A lone phenylalanine stands out on the face of the target, a bacterial PIN domain-containing protein, where this 66-residue minibinder was modelled. Beside it lie small hydrophobic residues, with a pair of glutamates and a polar loop elsewhere in the site. All structures and binding effects here were inferred by computation, not observed.

Target: MKYLLDTHAFLWAVFSPEKLSVNAKLLIKDGENLLFLSTISFWEISLKYGLGKLELTGCVPEELPEVASAMQLELLHPSPEDMASFHRLPRVAHKDPFDRLIIWQTLQNKLHLVSKDQRLSEYQPLGLKVVW

Starting binder: DLEESKKKIKKLFFKFKNGKISRRKGKIELKKIVKTGLELLIKLRFLKEEGIDEADARKFLKLWRS

A model of the two together, with the target as the first chain:
């Protein structure tokens, strides 16, 4: 199965795995699964870190790509086609631009999104598959 | 204790490399030592600093997700 970690799920796997659900931990530990992380998540983390809205204990944002590599996560880069077509994602209750871009990548690449965010249920009629 | 954790991971690595521990048991022991993704990077860097080939260290640490 192919899964995309949202930014919070990634950060919890890196720093605080006790905050992951039992199911999310099992998905991450199962080597039969392909796990992806969007490079947009690195941008989100770096931006919030620089604004003082996110703290990282024991590393700086620049080290997180190496952490993802050590965890054997595959990086999902934004394609020009996906970025150009982003306007087709209907605007629902969720307004965070990072989350909306990650949702769009999930849909365009037919992945399951690993996320605790209950507001993502509003995207399920659009075909978004969310696990937690 | 960081020093104890480093001793444990190095000992486990050599057991794994030398075929003295099964993949299943190595996976269990590794997960007792490494709890977070950050610790995984710290241990990778430590093994490399100890002169262990990066490919060998990564193959060993791959057990964390296996």
């Amino acid at each position: 199965m192919k899964y995309l970690l949202d930014t919070h799920a990634f950060l919890w796997a890196v720093f605080s795995p006790e905050k992951l659900s039992v199911n999310a931990k099992l998905l991450i530990k199962d080597g039969e699964n392909l796990l992806f992380l969007s490079t947009i998540s690195f941008w989100e983390i770096s931006l919030k870190y620089g604004l003082g809205k996110l703290e990282l204990t024991g590393c700086v944002p620049e080290e997180l790509p190496e952490v993802a590599s050590a965890m054997q996560l595959e990086l999902l880069h934004p394609s020009p086609e996906d970025m150009a077509s982003f306007h087709r994602l209907p605007r629902v209750a969720h307004k965070d631009p990072f989350d909306r871009l990650i949702i769009w990548q999930t849909l365009q690449n037919k992945l399951h999104l690993v996320s605790k965010d209950q507001r993502l249920s509003e995207y399920q009629p659009l075909g978004l598959k969310v696990v937690w | 204790d960081l020093e104890e954790s480093k001793k444990k991971i190095k000992k486990l690595f050599f057991k794994f490399k030398n075929g003295k521990i099964s993949r299943r048991k190595g996976k269990i022991e590794l997960k007792k030592i490494v709890k977070t993704g950050l610790e995984l990077l710290i241990k990778l860097r430590f093994l490399k600093e100890e002169g262990i080939d990066e490919a060998d260290a990564r193959k060993f640490l791959k057990l964390w997700r296996s």

Initially, binder helix 3 laid L38, L40 and L41 across the hydrophobic surface, while R65 on helix 4 reached the target loop around G31. Each mutant was compared with the template, meaning the best design so far. Residues are the binder's unless marked as the target's.

The K35I/T36Y substitutions reduced predicted affinity. Y36 rested on target P17 as threonine had, and I35 only grazed target P17 and K29. The contacts offered no clear explanation, and the template stayed unchanged.

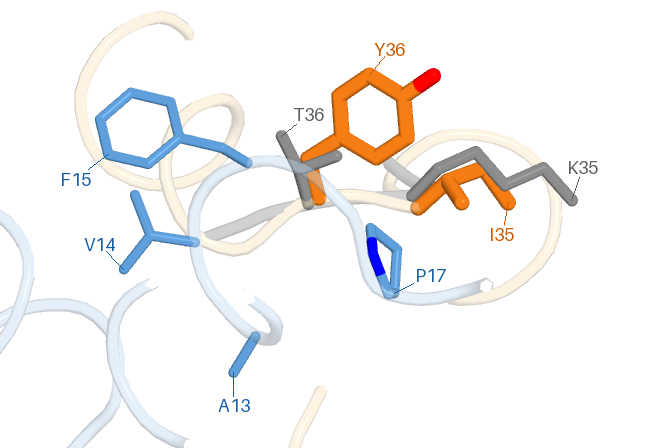
K35I/T36Y near target V14, F15 and P17, with old side chains gray, new ones orange and target residues blue. These views use one predicted model apiece and draw its polar contacts as dashes; the discussion ignores those that don't recur across predictions.

Predicted affinity following G37M/L38F turned out far lower. G37 and L38 had made backbone hydrogen bonds to target A13 and V14, with the leucine nestled against target F15, G58 and C59. The mutant had no reliable pose, perhaps because such a close backbone approach leaves little room for added bulk.

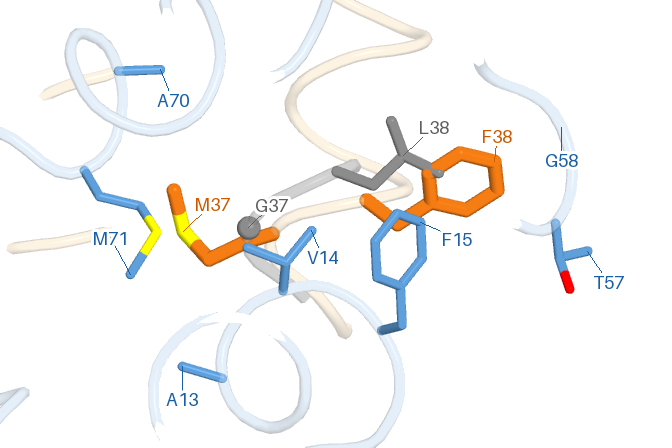
G37M/L38F near target A13, V14, F15 and G58.

Given L41R/R45N, the model expected greatly diminished binding. L41 had leaned on target E66 and V67, and R45 had formed salt bridges with target E63 and E66. No convincing complex remained, suggesting that moving the positive charge one helical turn could not replace that arrangement.

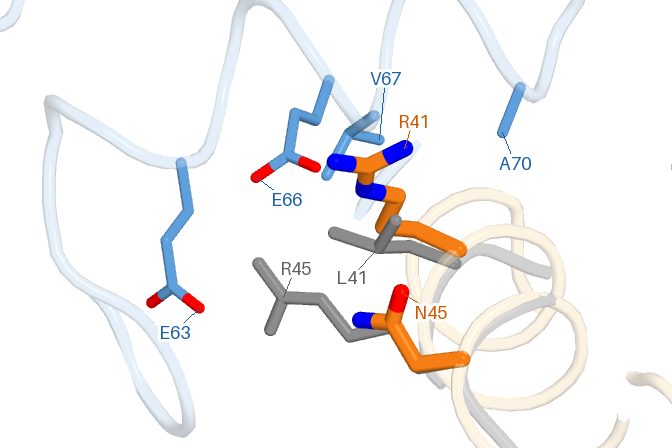
L41R/R45N overlaid on the template's pose, near target E63, E66 and V67.

K31W/R45K/K62T seemed to help predicted binding and became the template. W31 kept the contact with target K29, possibly offering its aliphatic stem a broader surface. K45 paired with target E63 alone, T62 preserved the backbone hydrogen bond and packing with target Q72, and K27 gained a hydrogen bond to the backbone of target K29. No single substitution could be credited.

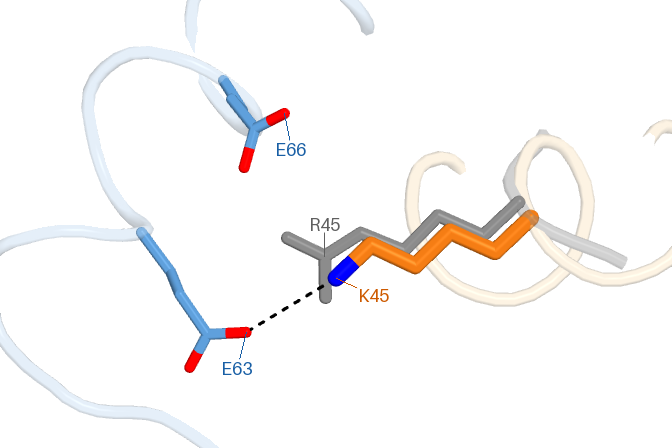
R45K beside target E63 and E66.

The K27W/R58Q substitutions sharply reduced predicted affinity, leaving the binder's placement uncertain. K27 had bonded to the backbone of target K29, whereas R58 had merely brushed target S69. Losing the lysine's flexible donor was a plausible cause, although two positive charges disappeared together.

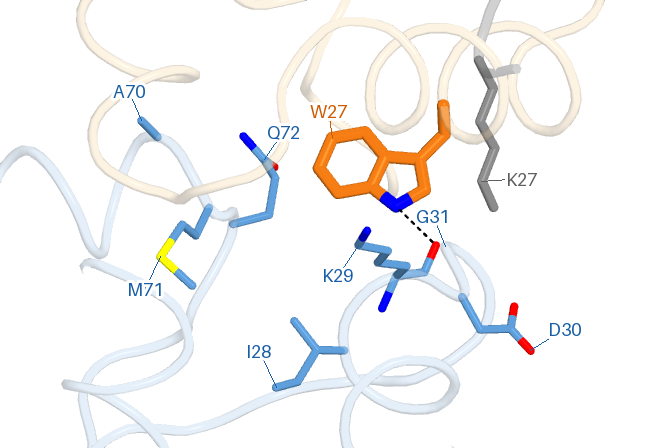
K27W near target K29, D30 and Q72.

Computed affinity after K27V/T36N/L61R came out much lower. V27 touched target Q72 and N36 touched target V14 and P17, but the template's hydrogen bonds from K27 and T36 to the backbone of target K29 and V14 were gone. Position 61 made no lasting contact either way. R65 also lost its backbone bond to target G31, so the cost may have come from several missing hydrogen bonds.

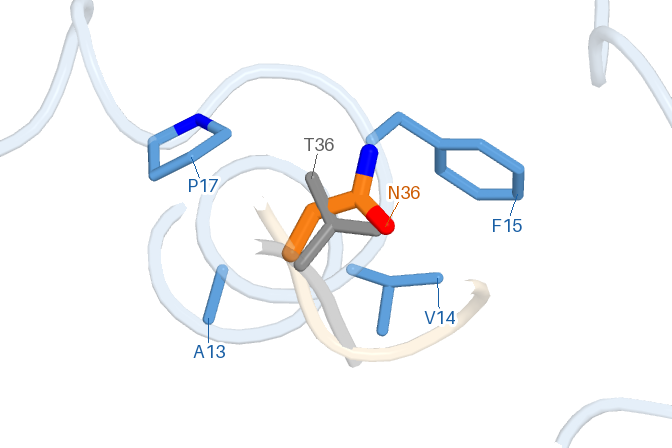
T36N near target V14 and P17.

With K35R/L40P, the model expected much weaker binding and found no dependable pose. K35 had only skimmed target P17, but L40 had sat against target A70 and M71. Proline would shorten that hydrophobic contact and could distort helix 3, making it the likelier culprit.

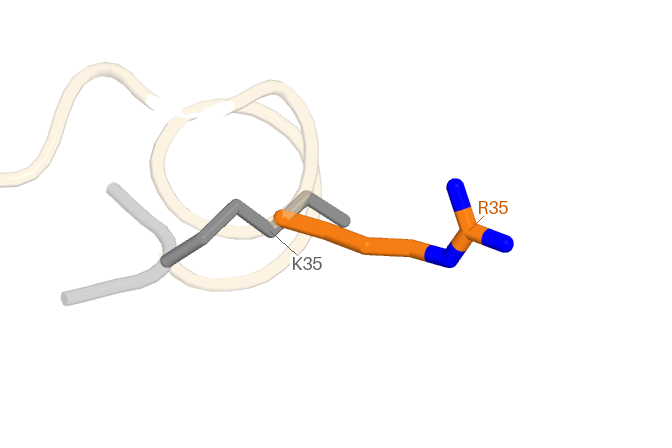
K35R overlaid on the template's pose, with no target residue close enough to show.

K35M/R65L seemed to hurt predicted binding badly, with no settled pose. In the template, R65 had donated hydrogen bonds to the backbone of target I28, D30, N33 and Q72. A guanidinium group can engage several carbonyls at once, whereas a leucine side chain engages none, which probably mattered more than the peripheral change at 35.

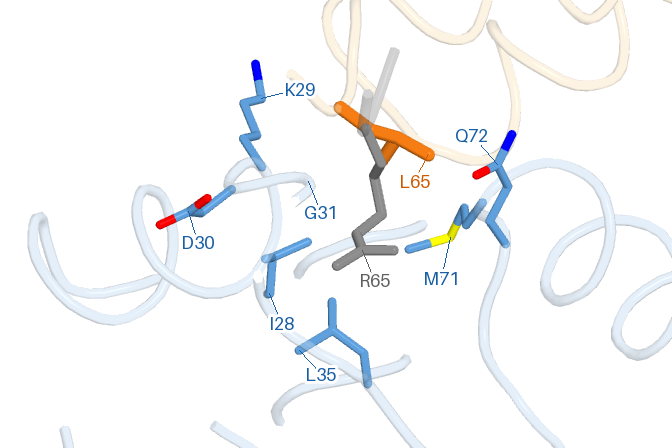
R65L near target I28, D30, G31 and Q72.

The L38Q/T62G/R65Y substitutions greatly reduced modelled affinity, and no trustworthy complex emerged. They put a polar amide where leucine had met target F15, removed the side chain next to target Q72, and replaced the arginine that bonded to the target loop. Any of these could have contributed.

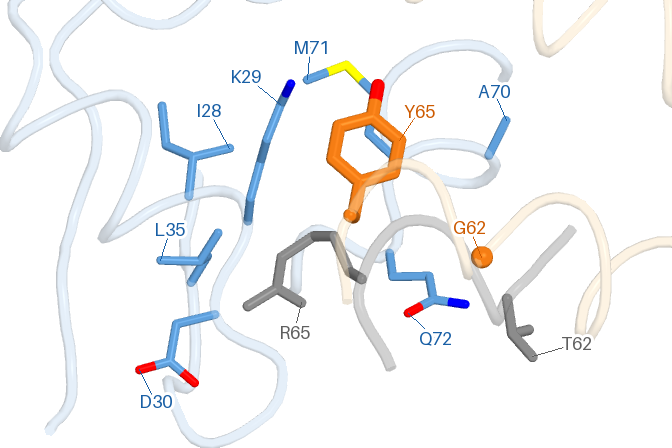
T62G/R65Y near target I28, D30, M71 and Q72.

Predicted affinity following W64T/R65V was far lower, and the binder could not be placed reliably. W64 had covered target I28 and M71, beside the R65 network. Two short, beta-branched residues probably lacked the reach for either job, and both suit helices less well.

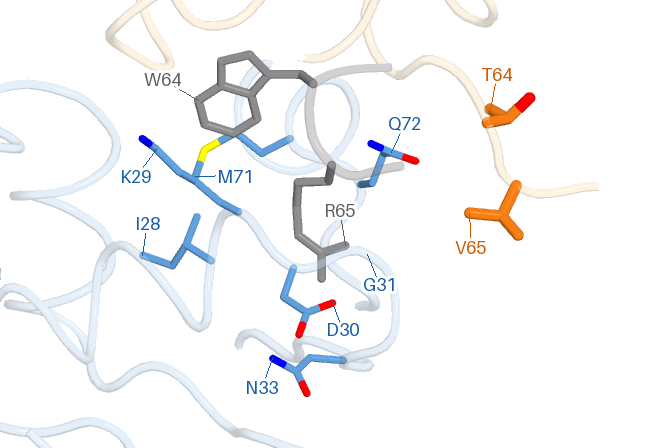
W64T/R65V overlaid on the template's pose, near target I28, N33 and M71.

Given K27E/L40R/R58S, the model expected severely diminished binding, without a clear pose. Glutamate could not donate K27's hydrogen bond to target K29, and arginine brought charge to the nonpolar contact with target A70 and M71. Either seemed more costly than losing R58's glancing contact with target S69.

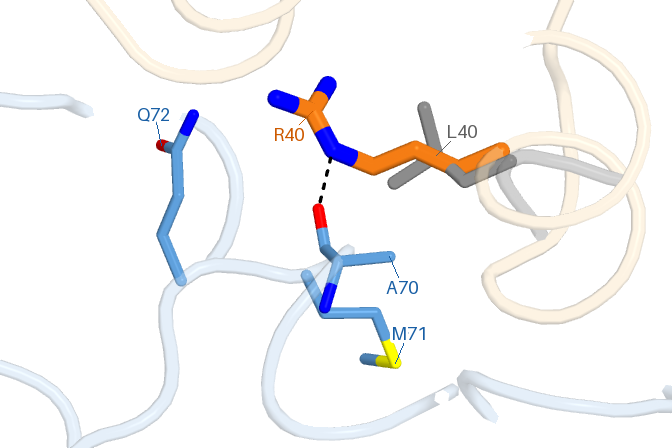
L40R near target A70, M71 and Q72.

K35P/L41Y appeared to help computed binding and was carried forward. Y41 retained leucine's contacts with target E66 and V67 while adding packing and a hydrogen bond with target E63. A ring tipped with a hydroxyl plausibly suits this border between hydrophobic and acidic surface. P35 still only grazed target P17, though it may have stiffened the binder loop. Elsewhere, R58 gained a salt bridge to target E66, and L38 picked up packing against target V14 as T36 lost its bond there.

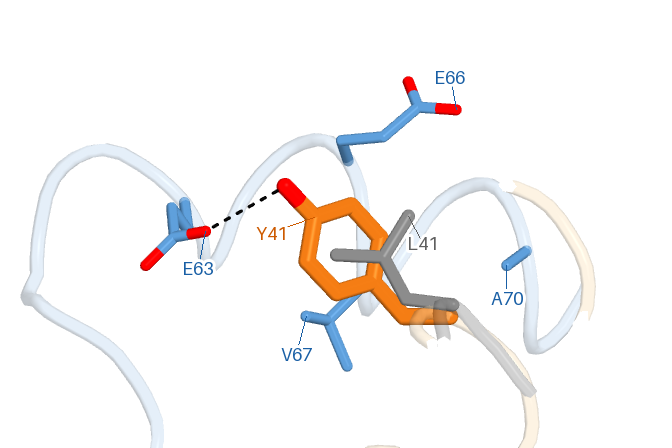
L41Y near target E63, E66 and V67.

The T36V/L40M/Y41P substitutions cut predicted affinity steeply, leaving no credible pose. T36 had met target P17, and L40 target A70 and M71, but their replacements were comparatively mild. Proline was the stronger suspect, since it removed the tyrosine bonded to target E63 and could strain the helix.

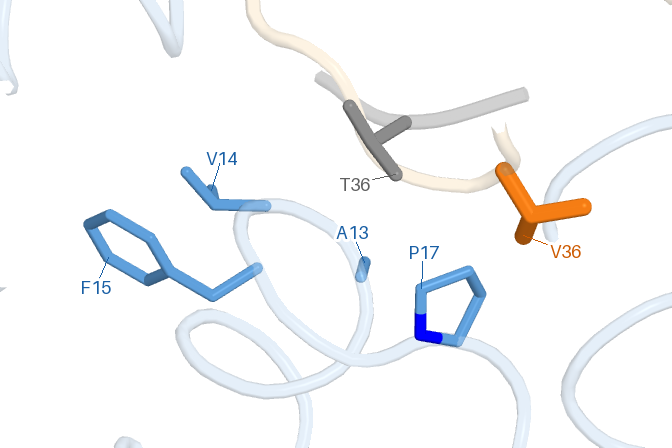
T36V overlaid on the template's pose, near target V14 and P17.

Modelled affinity following V34A/T62K turned out higher, making this mutant the template. Neither residue at 34 held a steady contact, and the restored K62 engaged target Q72 just as threonine had. T36 regained its hydrogen bond to target V14, and R65 added packing against target G31. The benefit may therefore have been indirect, as the substituted positions' own contacts did not explain it.

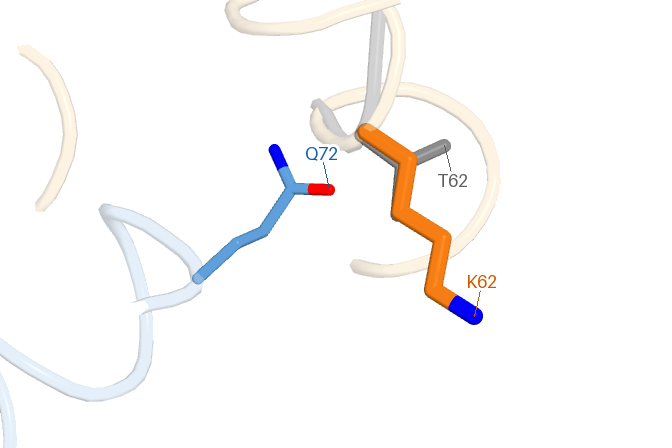
T62K beside target Q72.

For P35E/L40Y/R58I, the model expected far poorer binding and gave no firm placement. By now R58 had a salt bridge to target E66 and a hydrogen bond to target S69, neither available to an isoleucine side chain. Tyrosine may also have crowded target A70 and M71, while any loop stiffening from P35 was lost.

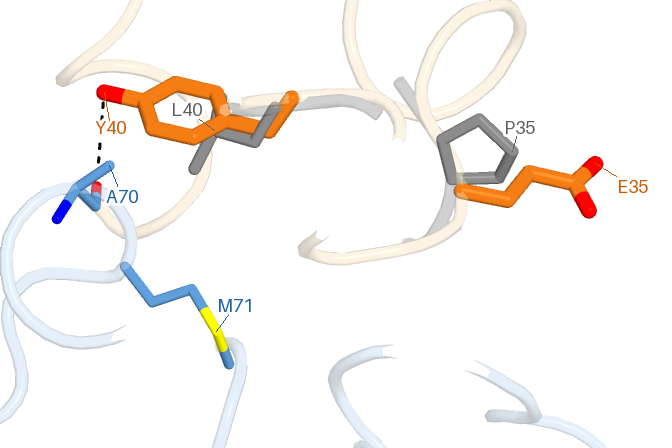
P35E/L40Y with target A70 and M71.

K62Y/R65Y seemed to hurt predicted binding greatly. Y62 still touched target Q72 but lost the backbone hydrogen bond. Y65 lay against target I28, K29 and M71 and bonded to the backbone of target G31 and M71, yet arginine's bonds to target I28, D30 and N33 vanished. The K27 hydrogen bond and K45 salt bridge went too, and the new contacts apparently could not compensate.

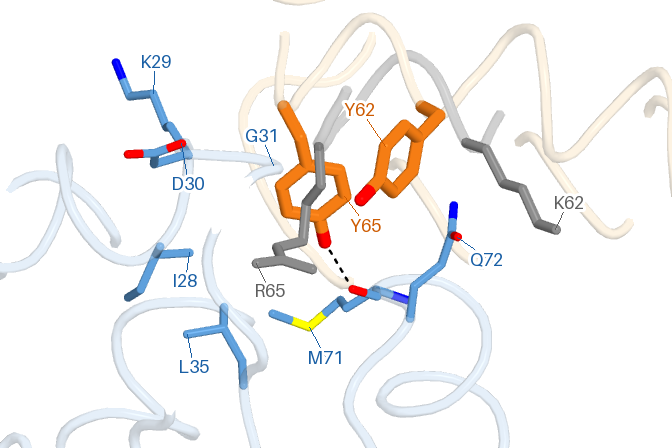
K62Y/R65Y near target I28, G31, M71 and Q72.

The best design overall carried K31W/V34A/K35P/L41Y/R45K, with a confidently modelled interface and far better predicted binding than the start.

Final binder: DLEESKKKIKKLFFKFKNGKISRRKGKIELWKIAPTGLELYIKLKFLKEEGIDEADARKFLKLWRS

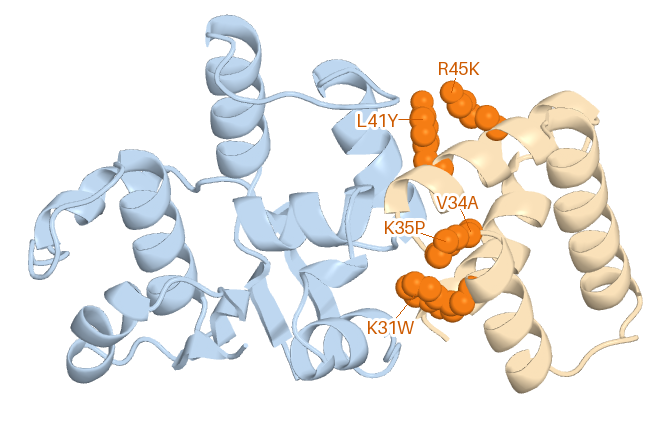
The final complex, with the target pale blue, the binder pale orange and side chains that differ from the start as orange spheres.

The predictions favored a close backbone fit against target A13 and V14, with threonine at 36, glycine at 37, and leucines at 38 and 40 for the hydrophobic surface around target F15 and M71. At target E63 and E66, they favored tyrosine at 41 backed by positive residues at 45 and 58. Around the target loop, they preferred long hydrogen-bond donors, K27 and R65, alongside tryptophans at 31 and 64. Lysine or threonine at 62 preserved the backbone bond to target Q72.

The changes to avoid were proline at 40 or 41, bulk or charge in the snug hydrophobic contacts, and replacing R65 with aliphatic or aromatic residues. Every mutant combined substitutions, so each single-position preference remains an inference.